# Antibody Fv design against an AraC family ligand binding domain

The target was an AraC family ligand binding domain-containing protein from Bacillota.

Target sequence: MQNYIFSNDFYKNIDLMVYTSGHEKCEPSHSYGPVVRTSYMFHYIHSGKGIYKCRDKTWHLKAGDMFLMIPQERIYYEADQDDPWEYSWIGLKGLKAEETIGRSTIFEDLVVHLPETSRIPRSFLACRLEE

Starting Fv, numbered sequentially along each chain: VH: QVQLQESGPGLVKPSETLSLTCTVSGGSIKGGSLQWTWIRQSPGKGLEWIGHIKFTGNTYYNPSLKSRLTISIDTSKTQFSLKLSSVTAADTAIYYCVRIDPITDTAIWGQGTMVTVSS VL: DIQMTQSPSSLSASVGDRVTITCQASQDISLLFNWYQQKPGKAPKLLIYDATKLQTGVPSRFSGSGSGTDFTFTISSLQPEDIATYFCQHFNQDSQAFGGGTKVEIK

Modelled complex:
């Protein structure tokens, strides 16, 4: 019911919508923001820690967590000073991306924990390996 | 409780370098989100952002001042500084140091220090 | 560079009046926009962040609205302690810009 964002079909669909992807092993306290973006961006945390702020809420995130940045919303994120995160991101565009993400629980929650690698979009895994 | 205090000469001759220090007390300078900011205020231009620095050393400068501007940070002394070279009367202003925190949506301002450039 | 055009430059109103100040950005800045209050001899004080959100401790008679390029600041019922100059500000991680200010006086 509300798990379709984490189904194999959802992961396959989100890969087809990807227009950009990347990976970074962040320096201590590496930050981004405050900014407002025009596209959807998922970040998956492979290791380490950091914080994500959106909607006047601040999350302390760790390996296995994934966070969503939504268009027209102010965001800020920052890698931990002592145990900085390593993450991969994917950027999504188009009406199909908006419809798929808008139906998912992550659109409202912004953060989800995905400890099982079989649920991680193939694009995230490919971005990590390109390093 | 974090407090910021500007210090430096109140009078600078034209063509010389304006140099100010902001001393931070009551807190750490090492928060990664913190933007250690210089803003000035003059009767002719109102409030003007000069630039800011993060404790990692990353700097962001107002393009109109960039060619004359250096902002630096000394984490061991809990201080950050401003140098503005080749000053003219247009640089006469009250100079503020400001800690901006995008995590808490707060800004902590120093008292401000008046700098006059007089020939 | 983004420029902020603020109006009026000054105004006079009676206690209890509704006061409106406007600010226009030279390009779309979304919600990356604040309002400041500055009383004589004091540093500016942040009143409203993200165009509409009141900072802790700010009275509810202050409000902000707008997004994109056109922003409005309102004092619903002017009080004597609201005599100040008000500034709009755009910001992002890379830069900031201020409006010219609006001096508010009591008739």
């Amino acid at each position: 019911m509300q798990n379709y964002i984490f189904s194999n079909d959802f992961y396959k669909n989100i890969d087809l919508m990807v227009y950009t992807s990347g990976h970074e092993k962040c320096e201590p306290s590496h930050s981004y923001g405050p900014v407002v973006r025009t596209s959807y961006m998922f970040h998956y945390i492979h290791s380490g820690k950091g914080i994500y702020k959106c909607r006047d809420k601040t999350w302390h995130l760790k390996a296995g967590d994934m966070f969503l940045m939504i268009p027209q919303e102010r965001i800020y994120y920052e890698a931990d000073q002592d145990d900085p995160w390593e993450y991969s991101w994917i950027g999504l565009k188009g009406l199909k991306a908006e419809e798929t993400i808008g139906r998912s629980t992550i659109f409202e929650d912004l953060v989800v924990h995905l400890p099982e690698t079989s649920r991680i979009p193939r694009s995230f895994l490919a971005c990590r390996l390109e390093e | 409780q974090v407090q910021l205090q500007e210090s430096g000469p109140g009078l600078v001759k034209p063509s010389e370098t304006l140099s100010l220090t902001c001393t931070v007390s009551g807190g750490s300078i090492k928060g990664g989100s913190l933007q250690w900011t210089w803003i000035r205020q003059s009767p002719g231009k109102g409030l003007e952002w000069i630039g800011h620095i993060k404790f990692t050393g990353n700097t962001y400068y107002n393009p109109s001042l960039k060619s004359r501007l250096t902002i630096s940070i000394d984490t061991s002394k809990t201080q950050f500084s401003l140098k503005l070279s080749s000053v003219t009367a247009a640089d006469t202003a009250i100079y503020y140091c400001v800690r901006i925190d995008p995590i808490t949506d707060t800004a902590i301002w120093g008292q401000g220090t008046m700098v006059t450039v007089s020939s | 560079d983004i420029q902020m055009t603020q109006s009026p430059s000054s105004l006079s109103a009676s206690v209890g009046d509704r006061v409106t100040i406007t600010c226009q950005a030279s390009q779309d800045i979304s919600l990356l926009f604040n309002w400041y209050q500055q009383k004589p001899g004091k540093a500016p004080k942040l009143l409203i962040y993200d165009a509409t959100k009141l900072q802790t401790g700010v009275p509810s008679r202050f409000s902000g609205s707008g997004s994109g390029t056109d922003f409005t600041f309102t004092i619903s019922s002017l009080q004597p302690e609201d005599i100040a100059t008000y500034f709009c500000q755009h910001f992002n991680q890379d830069s900031q810009a201020f409006g010219g200010g609006t001096k508010v006086e009591i008739k």

All structures and binding outcomes here are computer predictions, and none was measured.

## CDR-H1

The first mutant was heavy-chain K30L+S33W. K30 had no stable contact with the target, while S33 lay against target Y76 and hydrogen-bonded through its backbone to target E78. In the computational screen, the pair was predicted to weaken binding greatly relative to the starting design, which remained the baseline. The mutant could not be placed reliably on the target. Tryptophan may have been too large for the space beside Y76, though its effect was not separated from that of K30L.

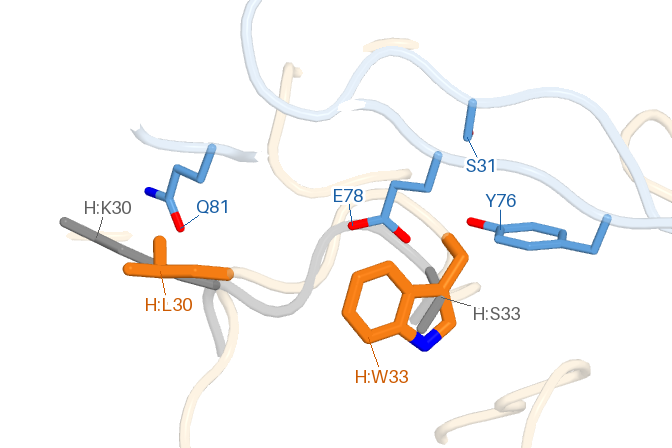
Heavy-chain K30L+S33W laid onto the earlier design's pose near target S31, Y76, E78 and Q81, with old side chains gray, new ones orange and target residues blue. Here and below, any dashes link polar atoms that lie close in one sampled model; the description keeps to bonds found in a majority of the models.

Heavy-chain G31K replaced a glycine that made no lasting contact with the target. It made predicted binding stronger and became the baseline. The lysine formed no stable contact either, so the contacts did not explain the gain.

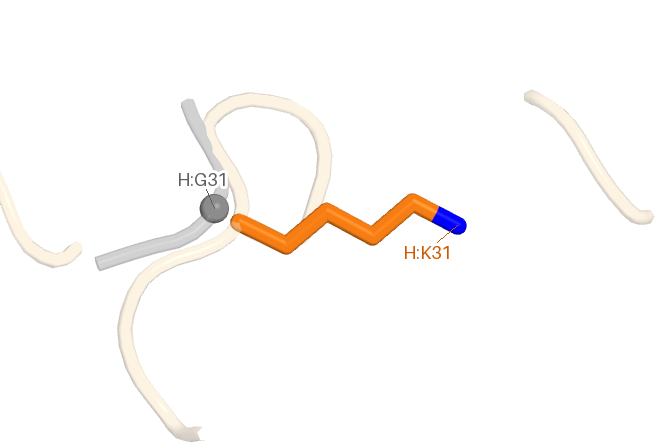
Heavy-chain G31K, with no target residue close enough to be drawn.

## CDR-H3 and the surrounding loops

The next mutant combined heavy-chain P102V with light-chain S30A+Q93Y. P102 rested on target P34 and Y76, with backbone hydrogen bonds to target K53 and R74. S30 touched target V36 and hydrogen-bonded to target Q72, while Q93 lay along target G33 and V35 and hydrogen-bonded to the backbone of target G33 and P34. This mutant was predicted to perform better than the baseline, and all three substitutions were carried forward.

V102 preserved the proline's contacts, and A30 kept V36 but gave up the bond to Q72. Y93 lost the bond to G33, retained the backbone bond to P34, and spread across target Y32 through V35. Heavy-chain G32 gained backbone bonds to target Y76 and E78, and heavy-chain S33 switched its bond from E78 to Y76. A broad ring covering the target loop was a plausible source of the gain, but no substitution was tested alone.

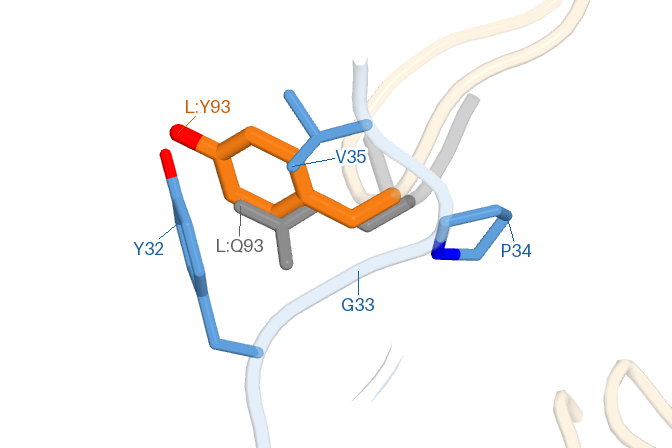
Light-chain Q93Y beside target Y32, G33, P34 and V35.

Light-chain Y49W enlarged a framework residue that only grazed target D56. The mutant was modelled as binding worse than the baseline and was dropped. W49 settled against target R74, while light-chain F91 lost its contact with that arginine. The larger ring may have disturbed the existing arrangement around R74.

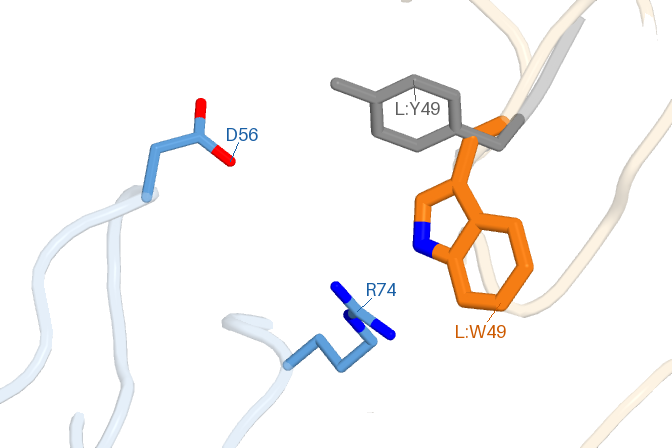
Light-chain Y49W near target D56 and R74.

Heavy-chain I103Y+D105Y changed neighboring positions in CDR-H3. I103 leaned on target K53 and Y76 and made a backbone hydrogen bond to K53. D105 formed salt bridges with target K53 and R74, despite lying near the negatively charged target D56. The pair was predicted to weaken binding sharply and was not kept. No dependable binding pose emerged. Lost charge pairing and crowding by the rings were both possible causes.

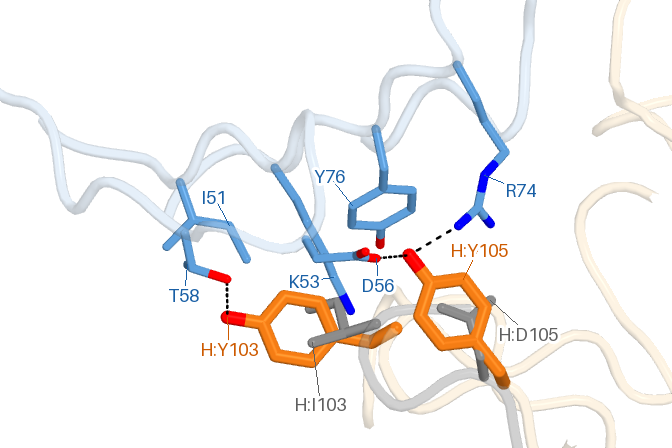
Heavy-chain I103Y+D105Y near target I51, K53, D56, T58, R74 and Y76.

Heavy-chain S33N+V102Q came together with light-chain L31N. S33 touched target Y76 and bonded to it through the backbone. V102 sat on target P34 and Y76 with backbone bonds to target K53 and R74, and L31 rested against R74. The combination made predicted binding weaker, so the baseline stood.

N33 added a backbone bond to target E78 and Q102 added a hydrogen bond to R74, but N31 only brushed target Q72 and R74. Polar groups pay a price for leaving water, and the new bonds may not have covered that price and the lost leucine packing.

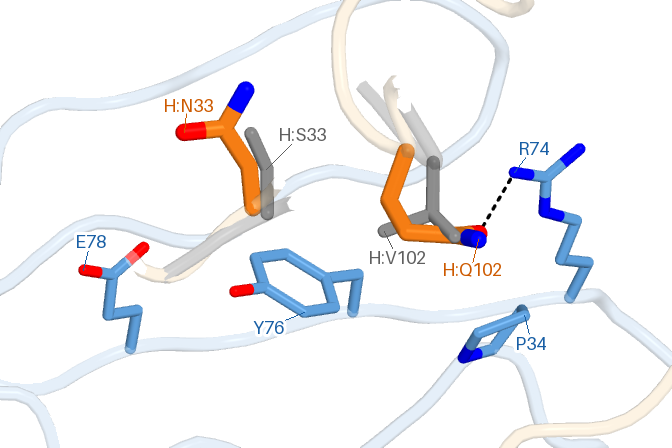
Heavy-chain S33N+V102Q near target P34, R74, Y76 and E78.

## CDR-H2 and CDR-H3

Heavy-chain T56V was paired with light-chain N92E. T56 had marginal contact with target P28 and S29, as did N92 with target P34. The mutant's predicted performance was on par with the baseline, and it was not adopted. Both new residues stayed at the fringe, probably too loosely engaged for their chemistry to matter.

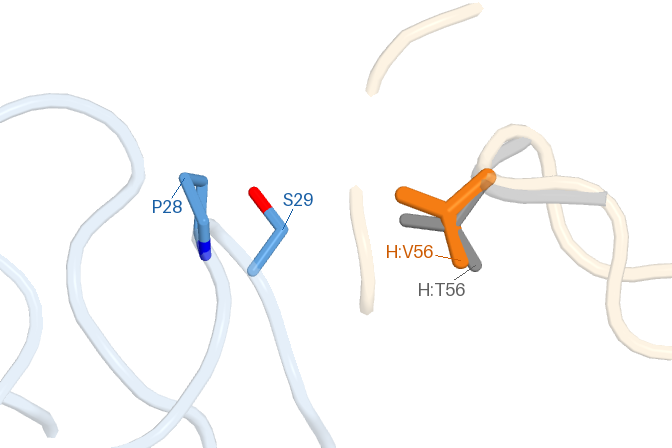
Heavy-chain T56V near target P28 and S29.

Heavy-chain N58G+V102G+I103P altered one residue with no stable target contact, N58, and two central ones. V102 and I103 together covered target P34, K53 and Y76 and supplied backbone bonds to target K53 and R74. The mutant was expected to bind far worse than the baseline and was discarded. Its position on the target was uncertain. Glycine removes side-chain packing, and proline lacks a backbone NH and restricts loop shape, so either could have undone the CDR-H3 fit.

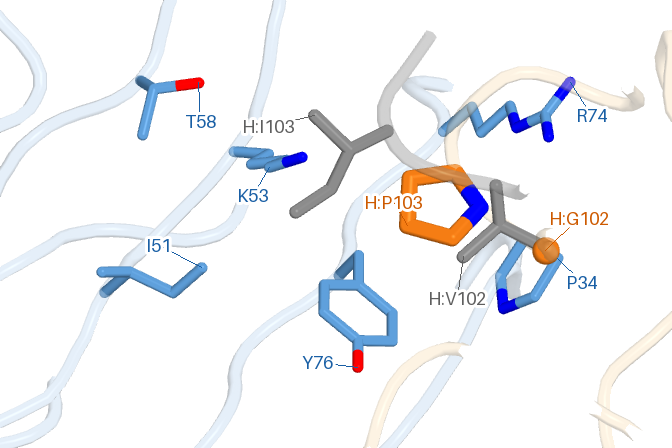
Heavy-chain V102G+I103P near target P34, I51, K53, T58, R74 and Y76.

Heavy-chain D105L replaced only the aspartate that paired with target K53 and R74 near target D56. The screen predicted much weaker binding, and the baseline was retained. Again no reliable pose was found. Leucine is fairly close to aspartate in size and shape, which pointed to the carboxylate as the key feature. Its attraction to the basic residues apparently outweighed any repulsion from D56.

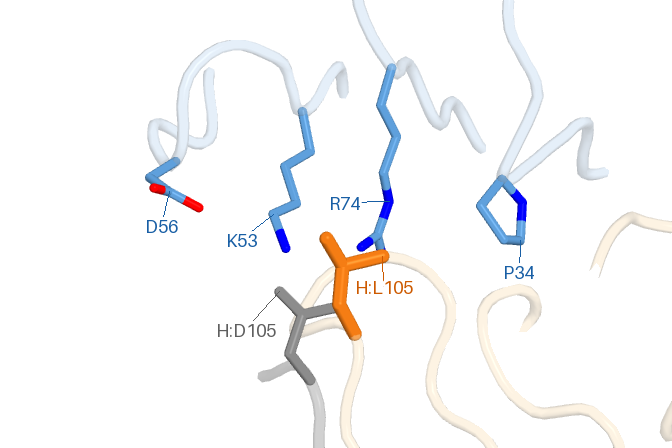
Heavy-chain D105L laid onto the earlier design's pose near target P34, K53, D56 and R74.

## CDR-H1 beside the target's strands and loop

In heavy-chain G32A+Q35F, the original glycine had backbone bonds to target Y76 and E78, and the glutamine just reached target G33 and P34. The pair made predicted binding stronger and became the baseline.

A32 kept the bond to Y76 and nestled against target S29 and E78, while heavy-chain S33 took over the backbone bond to E78. F35 lay against P34. Light-chain D28 gained a hydrogen bond to target Q72 and light-chain A30 came to touch it, whereas light-chain L31 and F91 lost contact with target R74. The added nonpolar packing probably helped, and alanine may also have stiffened the loop.

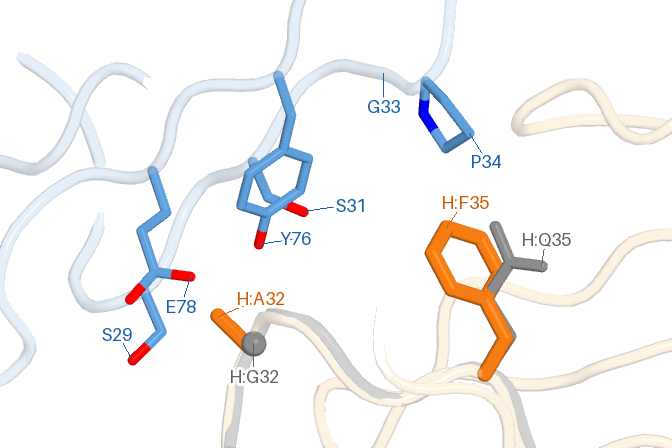
Heavy-chain G32A+Q35F near target S29, S31, G33, P34, Y76 and E78.

## CDR-L2, CDR-L3 and their neighbors

Light-chain K53R replaced a lysine that rested against target D56. Its predicted performance matched the baseline, and it was not kept. The arginine formed a salt bridge with D56, but heavy-chain V102 lost its backbone bond to target R74, and light-chain Y93 lost its packing against target P34. These changes may have cancelled out.

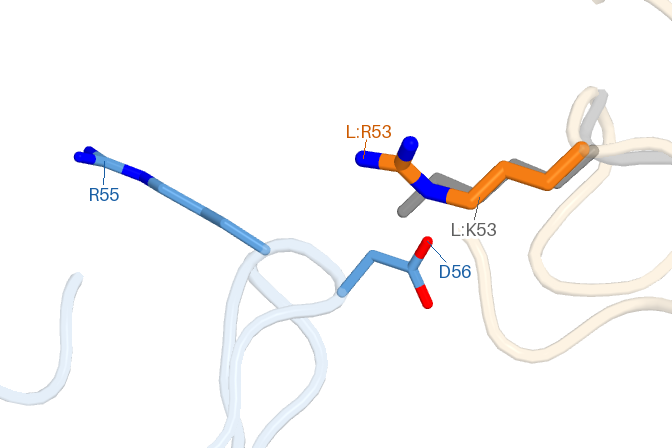
Light-chain K53R near target R55 and D56.

Light-chain Y93F removed the hydroxyl from the ring that covered target Y32 through V35 and bonded to target P34 through its backbone. The mutant was computed to bind about as well as the baseline, so tyrosine stayed. F93 retained the backbone bond and all the packing except that on P34, suggesting that the hydroxyl contributed little.

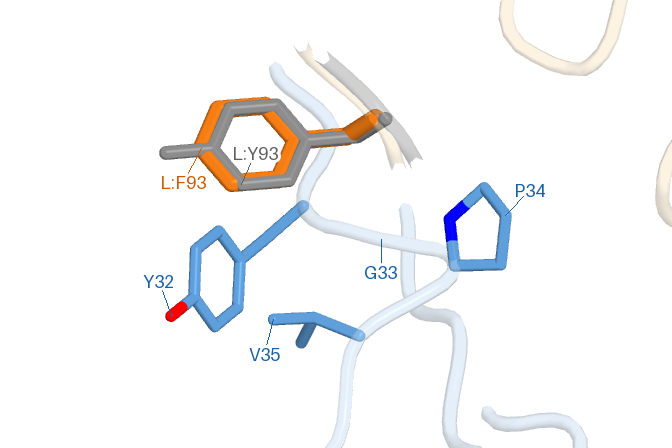
Light-chain Y93F beside target Y32, G33, P34 and V35.

Heavy-chain I103N was then combined with light-chain K53R. The isoleucine lay against target K53 and Y76, with a backbone bond to the former, and the light-chain lysine touched target D56. The pair was predicted to weaken binding severely and was dropped.

N103 kept the backbone bond but lost the packing, while R53 again bridged to D56. Heavy-chain S33 lost its bond to target E78, light-chain D28 its bond to target Q72, and light-chain Y93 its contact with target Y32. Since K53R alone had been neutral, I103N was the likely cause. The position appeared to need a nonpolar side chain fitted against the target's lysine stem and tyrosine ring.

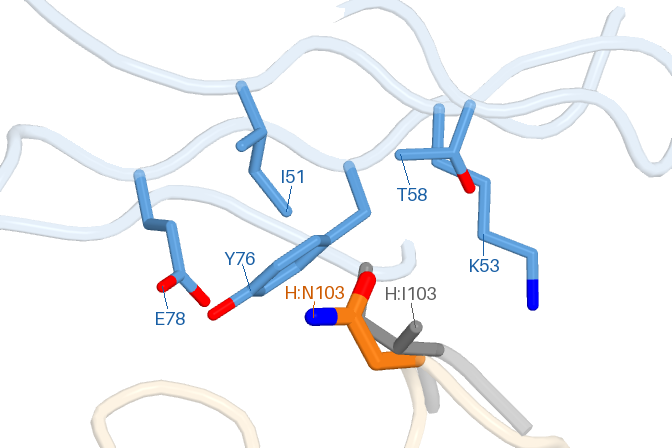
Heavy-chain I103N near target I51, K53, T58, Y76 and E78.

Light-chain D28I+N92R replaced an aspartate hydrogen-bonded to target Q72 and an asparagine that skimmed target P34 and V35. The pair left predicted binding essentially unchanged and was not carried forward. I28 had no stable contact and R92 remained marginal. Light-chain A30 lost its contact with Q72, and light-chain Y93 its packing on target Y32 and P34. The Q72 contacts therefore seemed dispensable, and position 92 had now tolerated either charge.

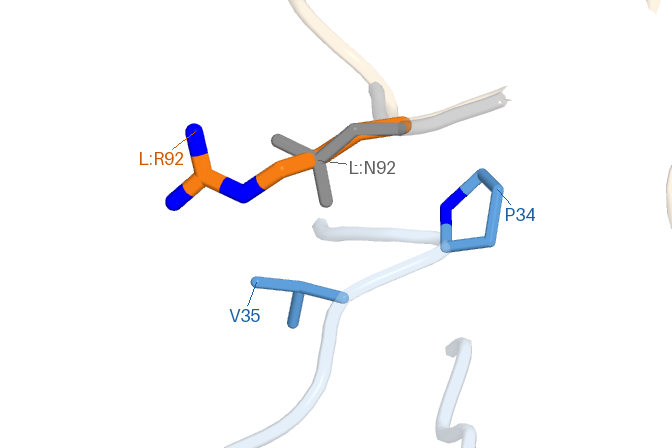
Light-chain N92R near target P34 and V35.

Heavy-chain D105W was combined with light-chain F91Y+Y93V. D105 held the salt bridges to target K53 and R74, F91 touched target P34, and Y93 spanned target Y32 through V35. The mutant was predicted to perform far worse than the baseline and was set aside.

W105 lay against R74 with no salt bridge, and Y91 still touched P34. V93 kept the backbone bond to P34 but packed only against target G33. Heavy-chain V102 lost its backbone bonds to target K53 and R74, and heavy-chain S33 its bond to target E78, although heavy-chain K54 gained one to target S31. Given the D105L result, losing the carboxylate could have been enough to explain the drop.

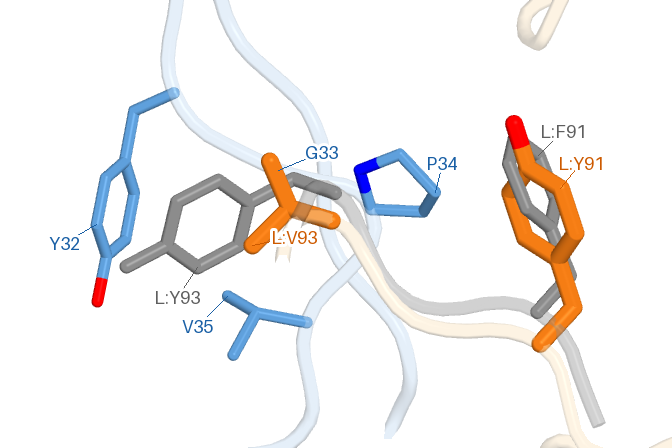
Light-chain F91Y+Y93V near target Y32, G33, P34 and V35.

## CDR-H1 at target P34

Heavy-chain F35L shrank the side chain that rested on target P34. The mutant was modelled as binding about equally well, and phenylalanine was retained. L35 made no stable target contact. Heavy-chain K54 gained hydrogen bonds to target S31, while heavy-chain S33 lost its bond to target E78 and heavy-chain I103 its packing on target K53. The ring was apparently unnecessary, so the earlier gain may have come from G32A or simply from having a nonpolar residue at position 35.

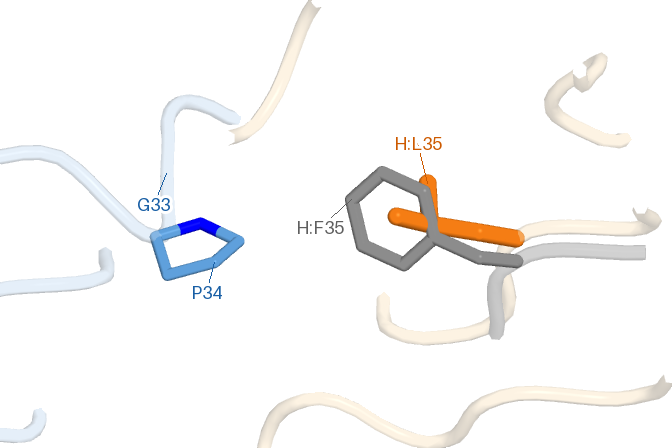
Heavy-chain F35L near target G33 and P34.

## The complete design

The best design carried heavy-chain G31K+G32A+Q35F+P102V and light-chain S30A+Q93Y. It was predicted to bind far better than the starting Fv, with a confidently modelled interface.

Final Fv: VH: QVQLQESGPGLVKPSETLSLTCTVSGGSIKKASLFWTWIRQSPGKGLEWIGHIKFTGNTYYNPSLKSRLTISIDTSKTQFSLKLSSVTAADTAIYYCVRIDVITDTAIWGQGTMVTVSS VL: DIQMTQSPSSLSASVGDRVTITCQASQDIALLFNWYQQKPGKAPKLLIYDATKLQTGVPSRFSGSGSGTDFTFTISSLQPEDIATYFCQHFNYDSQAFGGGTKVEIK

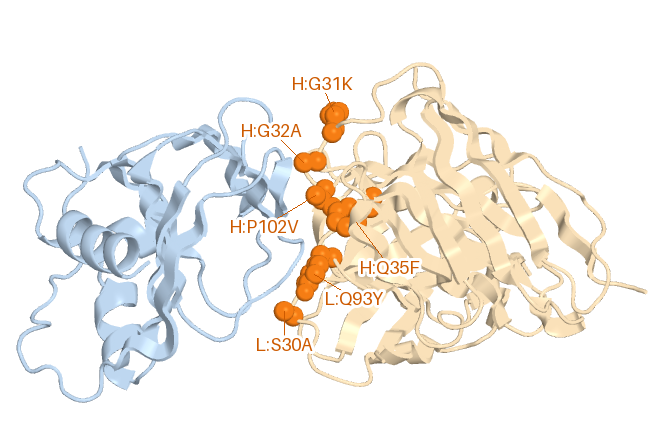
The final complex, with the target pale blue, the binder pale orange and side chains that differ from the start as orange spheres.

## What the target wants from a binder

Above all, the predictions favored an acidic side chain facing target K53 and R74. Heavy-chain D105 supplied it, and light-chain D50 also paired with R74. Next to it, they favored compact, branched nonpolar residues at heavy-chain 102 and 103, packed against target P34, K53 and Y76 with their backbone hydrogen bonds intact. Every mutant that replaced D105 or I103 was predicted to bind far worse.

Along target Y76 and E78, the favored designs had small residues, heavy-chain A32 and S33, making backbone bonds. Over the target's Y32 to V35 stretch they had an aromatic ring at light-chain 93, either tyrosine or phenylalanine. Heavy-chain 35 accepted phenylalanine or leucine, and lysine was preferred to glycine at heavy-chain 31 for reasons the contacts did not reveal. Heavy-chain 56 and light-chain 28, 53 and 92 tolerated the substitutions tried.

The predictions argued against removing the CDR-H3 carboxylate, making heavy-chain 103 polar, or placing tryptophan at light-chain 49. Evidence from combined substitutions also discouraged larger residues at heavy-chain 33, glycine or proline at the CDR-H3 tip, and trading nonpolar packing for extra hydrogen bonds.